Scientist: The target is a putative addiction module antidote protein from Gammaproteobacteria: MARNVRATHNEHLRDPEIAAEYLSEALQDGEAAVILMALRNIAEAQEDGISGLAQRSELGRESMYKMLSAAGNPKLSSFTKVIRGLGLKLKVESDFEHRPAI

The starting design is an 84-residue minibinder: HNMTKQEIFEMKKEMALAISKEYIYLLENVGPSPDMDELDLKGYIEISKQIVALLERPDVSATVVDMILDQAENHLEKYLKASQ

Predicted starting complex, target first:
């Protein structure tokens, strides 16, 4: 249960491997709000906070908060900048579970 | 007898909802914590209302509820600690 390890979970979100897996789960859900929520959780876990991540992503602090807000609808370029600022890389792979049976 | 997966899911969803609504109430009626600036206040109100909307989705998944509960508890705990 995520609750019983919440403090440990937040510390683990600083680890790029853990953050990548966490964000990948949100991407599989597919809802933009869920993806942005996962990014917020990762950003808030960063040692330099959301402001530091904004700096590393070459985004303004206000732009970062707006992107992660309820009304957020980031440009793809902004999303990829945040991914790079987190030290992550996007990879697309085939989803054979959703392929037609042969 | 342990709780079923469905019972755990409903408990987490109710917890996340209660925490998010309490946080919204505090932000709107008490105001920012000392470590929160005005931009953060407006942003956190908007985010918290989005969280409630996500929880109210008829198809909300256990994964999403777990992510929400994690964020909601973290936000409320930080707010209360900073306000002491």

How does it sit?

Colleague: Its second and third helices face the target. Binder D37 and D40 form salt bridges with target R61, Y44 and H75 hydrogen-bond to target E44, and V64, M67 and I68 cover a hydrophobic patch around target V34 and M37. Every structure here, and every gain, loss or tie, is computed rather than measured.

Scientist: Binder Q50, in helix 2, touches target A33 and hydrogen-bonds to the backbone of target A70. Does Q50M improve recognition of the target?

Colleague: No, predicted recognition worsens. The mutant has no reliable pose, so its contacts are unknown, though methionine's inability to keep that hydrogen bond may matter.

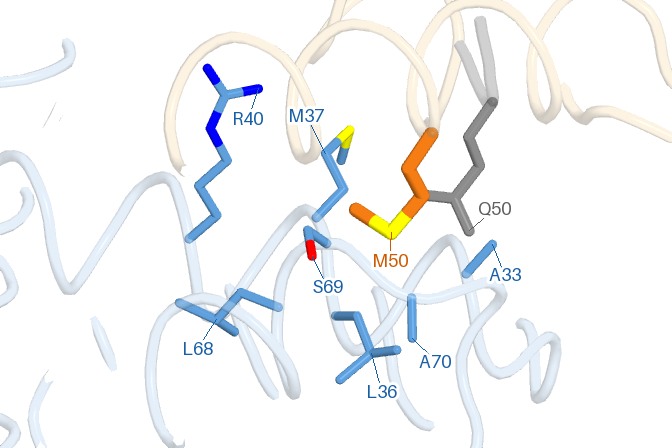
Q50M, with the old side chain gray, the new one orange, and target residues including A33, S69 and A70 blue. In every panel, a dashed line is a polar contact in that particular model; the description keeps to bonds found in a majority of the models.

Scientist: Binder E46 in helix 2 grazes target S69 and A70, and T63 in helix 3 grazes target E25. Judge E46F with T63H: does binding drop?

Colleague: Yes, predicted binding drops. No dependable pose emerges, and neither mutation can be blamed alone.

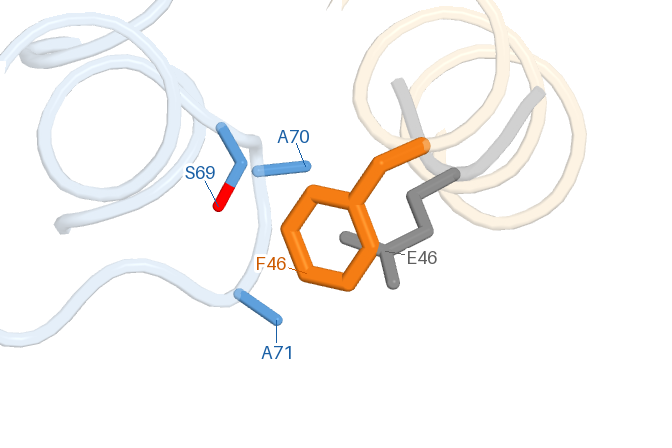
E46F beside target S69, A70 and A71.

Scientist: Binder I68, in helix 3, rests against target M37. Is I68A expected to increase affinity?

Colleague: Yes, a large increase is expected, and this mutant becomes the incumbent, the design to build on and beat. Alanine only brushes target M37, while binder D70 gains a hydrogen bond to target Y22. The branched isoleucine may have crowded the patch, keeping the helix from settling.

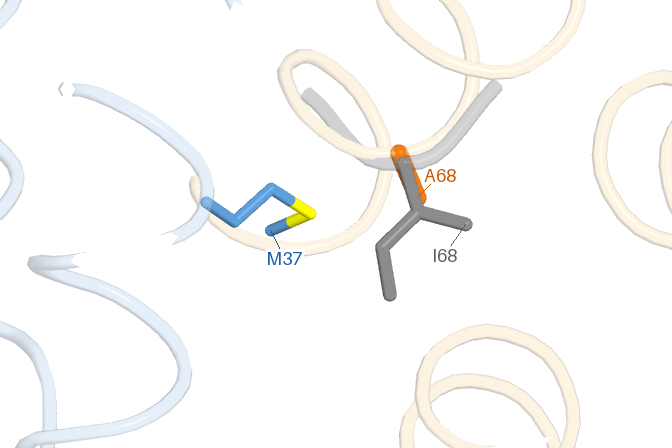
I68A beside target M37.

Scientist: Binder I51, in helix 2, also leans on target M37. Does I51N improve recognition?

Colleague: Yes, modelled recognition improves, and the mutation is kept. Asparagine hydrogen-bonds to target R40, and the pose shifts: binder L39 reaches target R61, and I47 reaches target Y65 and L68. Some contacts go, including binder R57's salt bridge with target E31. An amide probably suits this spot because it offers the arginine a polar partner.

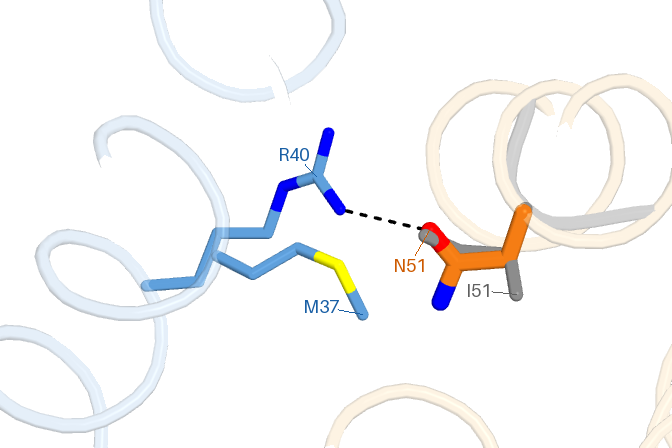
I51N near target M37 and R40, with the old binder laid onto the new pose.

Scientist: In helix 3, binder V64 skims target E31, A33, V34 and M37, while E77 forms a salt bridge with target R3. With V64L and E77D together, does binding drop?

Colleague: Yes, computed binding drops. Leucine presses against target A33, V34 and M37, and the shorter aspartate loses the salt bridge. Hydrogen bonds from binder Y44 to target E44 and from binder Q71 to target M37's backbone also disappear. Either mutation could be responsible.

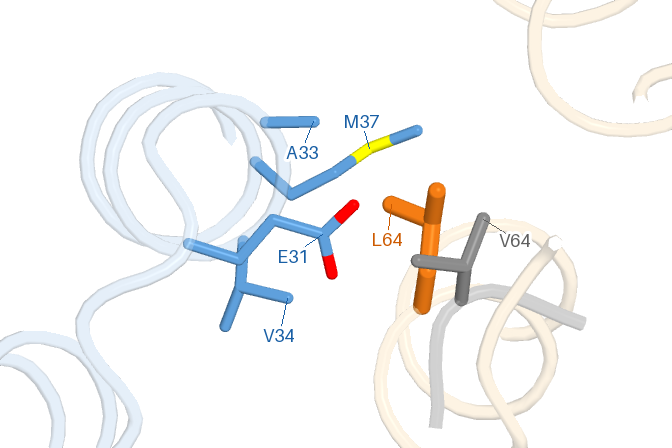
V64L among target E31, A33, V34 and M37.

Scientist: Binder D66, in helix 3, just reaches target R6. Should D66N increase affinity?

Colleague: No; essentially no change is expected, so the incumbent stays. Asparagine finds no lasting partner, suggesting that the charge contributed little.

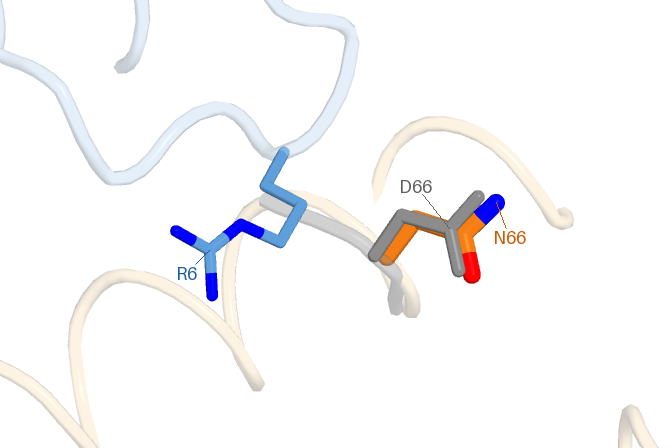
D66N near target R6.

Scientist: Binder Q71, in helix 3, lies against target M37, hydrogen-bonding to its backbone and to target N41. Does Q71E confer better recognition?

Colleague: No; predicted recognition is about the same, and glutamine stays. Glutamate forms a salt bridge with target R40 but sits near the negative target E44. Repulsion and lost hydrogen bonds plausibly cancel the gain.

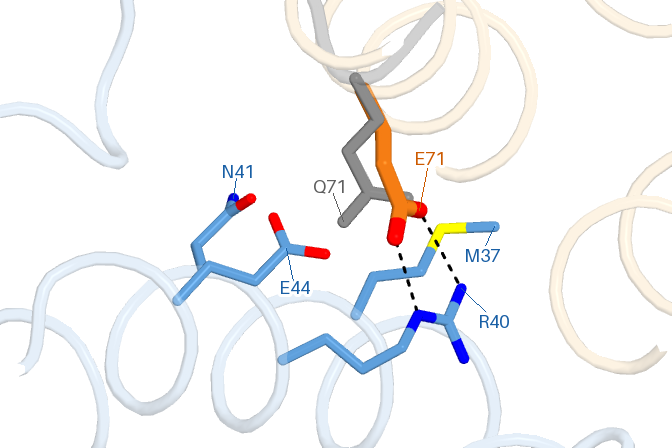
Q71E among target M37, R40, N41 and E44.

Scientist: E77K reverses the binder charge that pairs with target R3. Does binding drop?

Colleague: No, it is predicted to hold steady, and the incumbent stands. Lysine makes no stable contact, while binder T63 gains a hydrogen bond to target R6. The salt bridge seems dispensable, or else compensated.

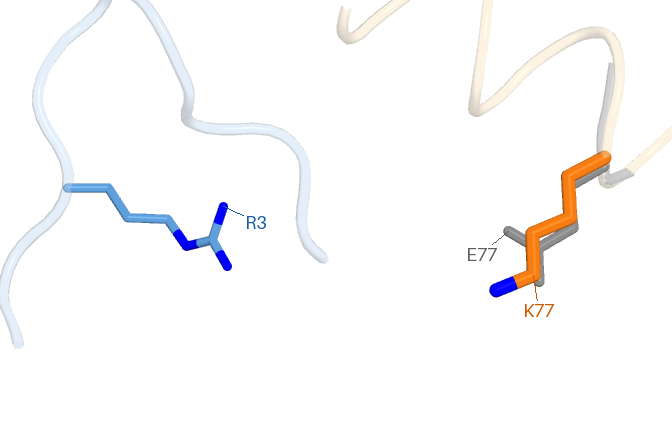
E77K near target R3.

Scientist: Binder M67, in helix 3, nestles against target V34, M37 and A38. Is M67I expected to raise affinity?

Colleague: No; a decrease is expected. Of those partners, isoleucine keeps only target M37, which binder V64 now also presses against. The shorter, branched side chain probably lacks methionine's reach.

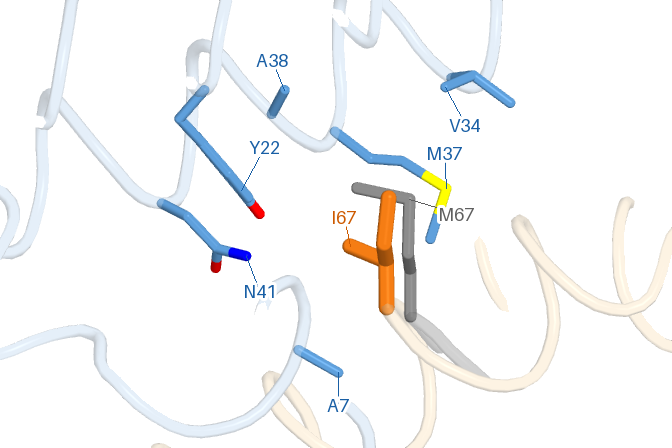
M67I with target residues including V34, M37 and A38.

Scientist: Binder L39 in helix 2 contacts target R61 and E62, and H75 in helix 3 touches and hydrogen-bonds to target E44. Does L39F with H75S improve recognition?

Colleague: No, predicted recognition worsens sharply. Phenylalanine adds contact with target Y65, but serine scarcely reaches target E44, and binder Y44 stops packing there too. Loosening the hold on that glutamate is a plausible cause, though the mutations are not separated.

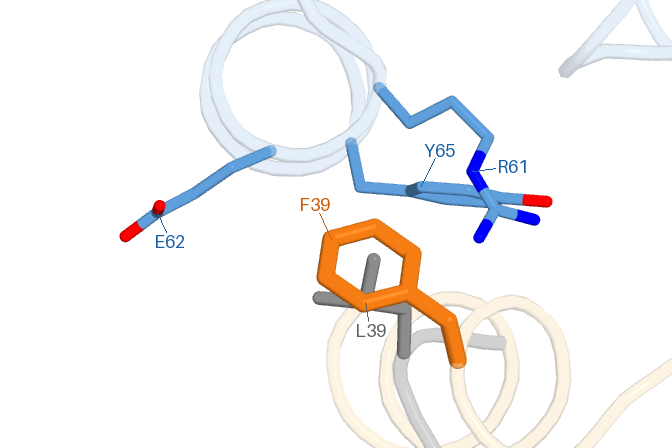
L39F beside target R61, E62 and Y65.

Scientist: Back to binder M67, against target V34, M37 and A38. Judge M67Y: does binding drop?

Colleague: Yes, modelled binding drops. Tyrosine keeps those partners and adds target Y22, while binder Q50 loses target A71. The contacts don't readily explain the result; perhaps a rigid ring fits less comfortably than flexible methionine.

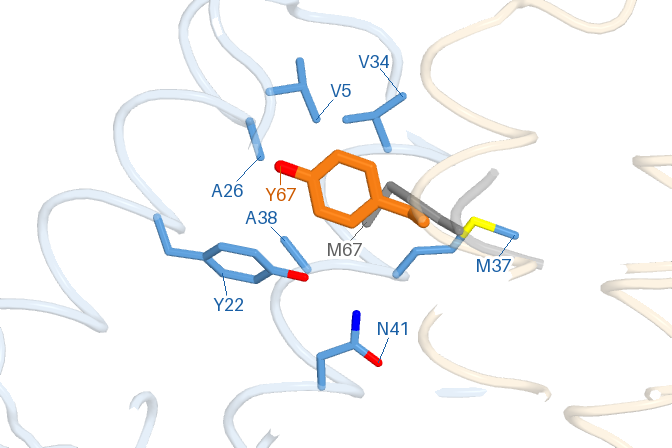
M67Y with target residues including Y22, V34, M37 and A38.

Scientist: Binder V64 still lightly touches target E31, A33, V34 and M37. Should V64L alone increase affinity?

Colleague: No; a decrease is expected. Leucine again presses on target A33, V34 and M37, and binder Y44 and Q71 lose the same hydrogen bonds. So it hurts even without E77D, probably because its bulk props the interface apart elsewhere.

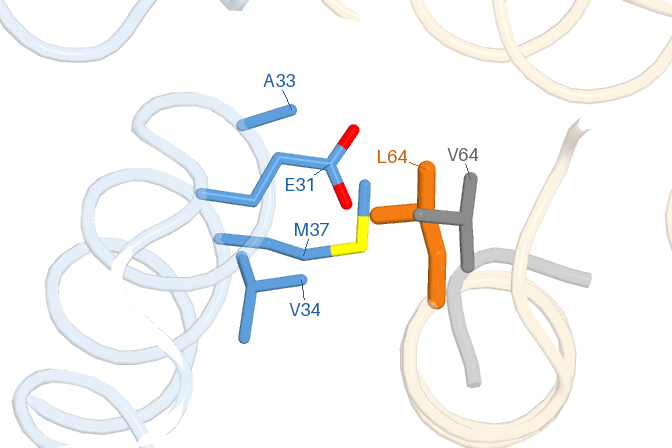
V64L beside target E31, A33, V34 and M37.

Scientist: V64A shrinks that same valine, and G43F replaces a helix 2 glycine that grazes target Y65. Do they together improve recognition?

Colleague: Yes, computed recognition improves, and both join the incumbent. Phenylalanine lies across target Y65, L68 and S69, while alanine brushes target V34 and M37. The pose shifts, binder R57 regains target E31, and binder S61 hydrogen-bonds to target D29, though binder Y44 and I47 lose some packing. The ring may fill empty space while alanine makes room, but neither earns separate credit.

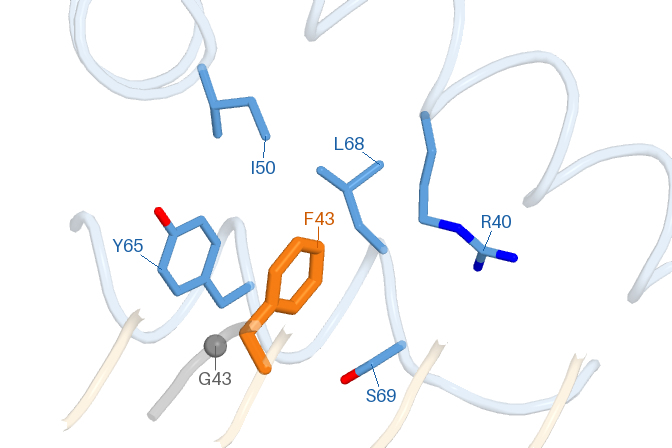
G43F with target residues including Y65, L68 and S69.

Scientist: Binder H75 still touches and hydrogen-bonds to target E44. Judge H75W: does binding drop?

Colleague: Yes, it is predicted to drop. Tryptophan keeps the packing but loses the hydrogen bond. Although binder K78 gains a salt bridge with target E44, histidine's compact polar ring apparently serves better.

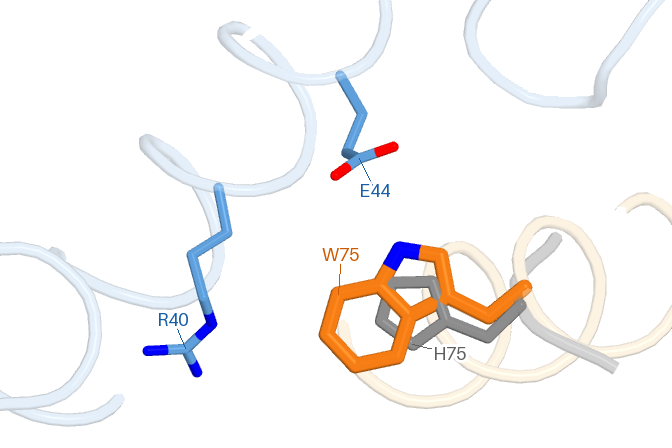
H75W near target R40 and E44.

Scientist: Binder D70, in helix 3, now only skirts target H9, N10, Y22 and N41. Is D70L expected to increase affinity?

Colleague: No; little change is expected, and aspartate stays. Leucine rests on target N10 and N41, polar neighbours that presumably offer a hydrophobic side chain little reward.

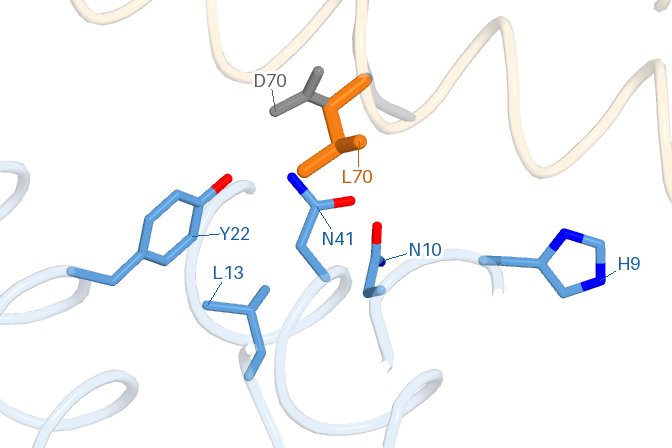
D70L with target residues including H9, N10, Y22 and N41.

Scientist: Binder S83, at the end of helix 3, has no lasting target contact. Does S83N improve recognition?

Colleague: No; predicted recognition is essentially unaffected, so serine stays. Asparagine also finds no partner, probably being too distant. Binder F43 picks up target I50 and binder D70 bonds to target Y22, without evident benefit.

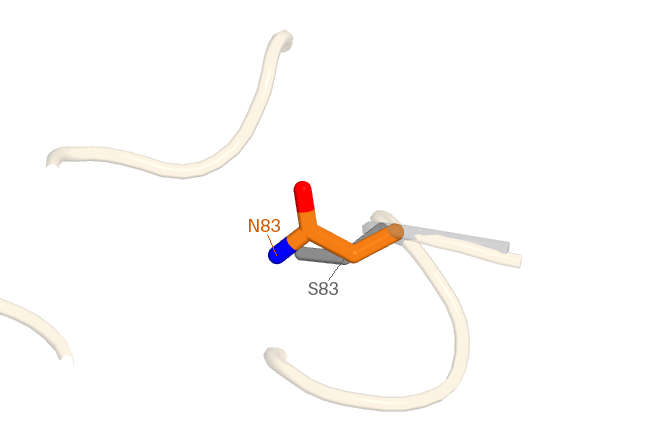
S83N, with no target residue close enough to draw.

Scientist: Which design comes out best overall?

Colleague: The one carrying G43F, I51N, V64A and I68A. It is predicted to bind far better than the start, with a confidently modelled interface: HNMTKQEIFEMKKEMALAISKEYIYLLENVGPSPDMDELDLKFYIEISKQNVALLERPDVSATAVDMALDQAENHLEKYLKASQ

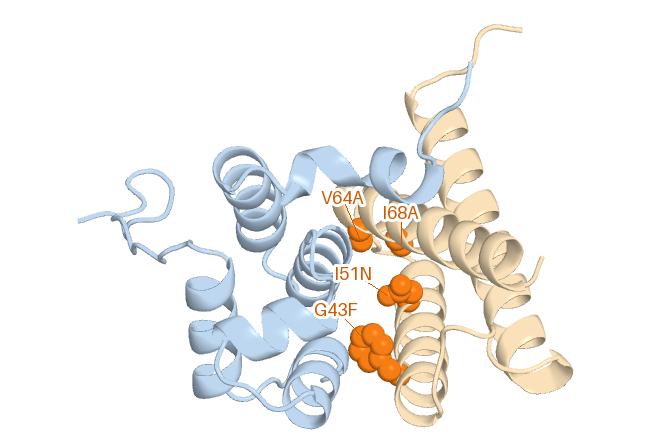
The final complex, with the target pale blue, the binder pale orange, and side chains that differ from the start as orange spheres.

Scientist: What does this target want from a binder?

Colleague: Around target M37, the predictions favor flexible methionine at binder position 67, flanked by small side chains at 68 and probably 64. They favor hydrogen-bonding partners nearby: binder N51 for target R40, Q71 for target R40 and N41 (though glutamate is tolerated there), and H75 for target E44. In the preferred design, binder L39 and F43 also cover target Y65, while the acidic D37 and D40 pair with target R61.

They disfavor leucine at binder position 64, isoleucine at 68, isoleucine or tyrosine at 67, methionine at 50 and tryptophan at 75. The single mutations at 66, 70, 77 and 83 matter little. Extra contact alone is no guide, since added bulk can come at the cost of hydrogen bonds elsewhere.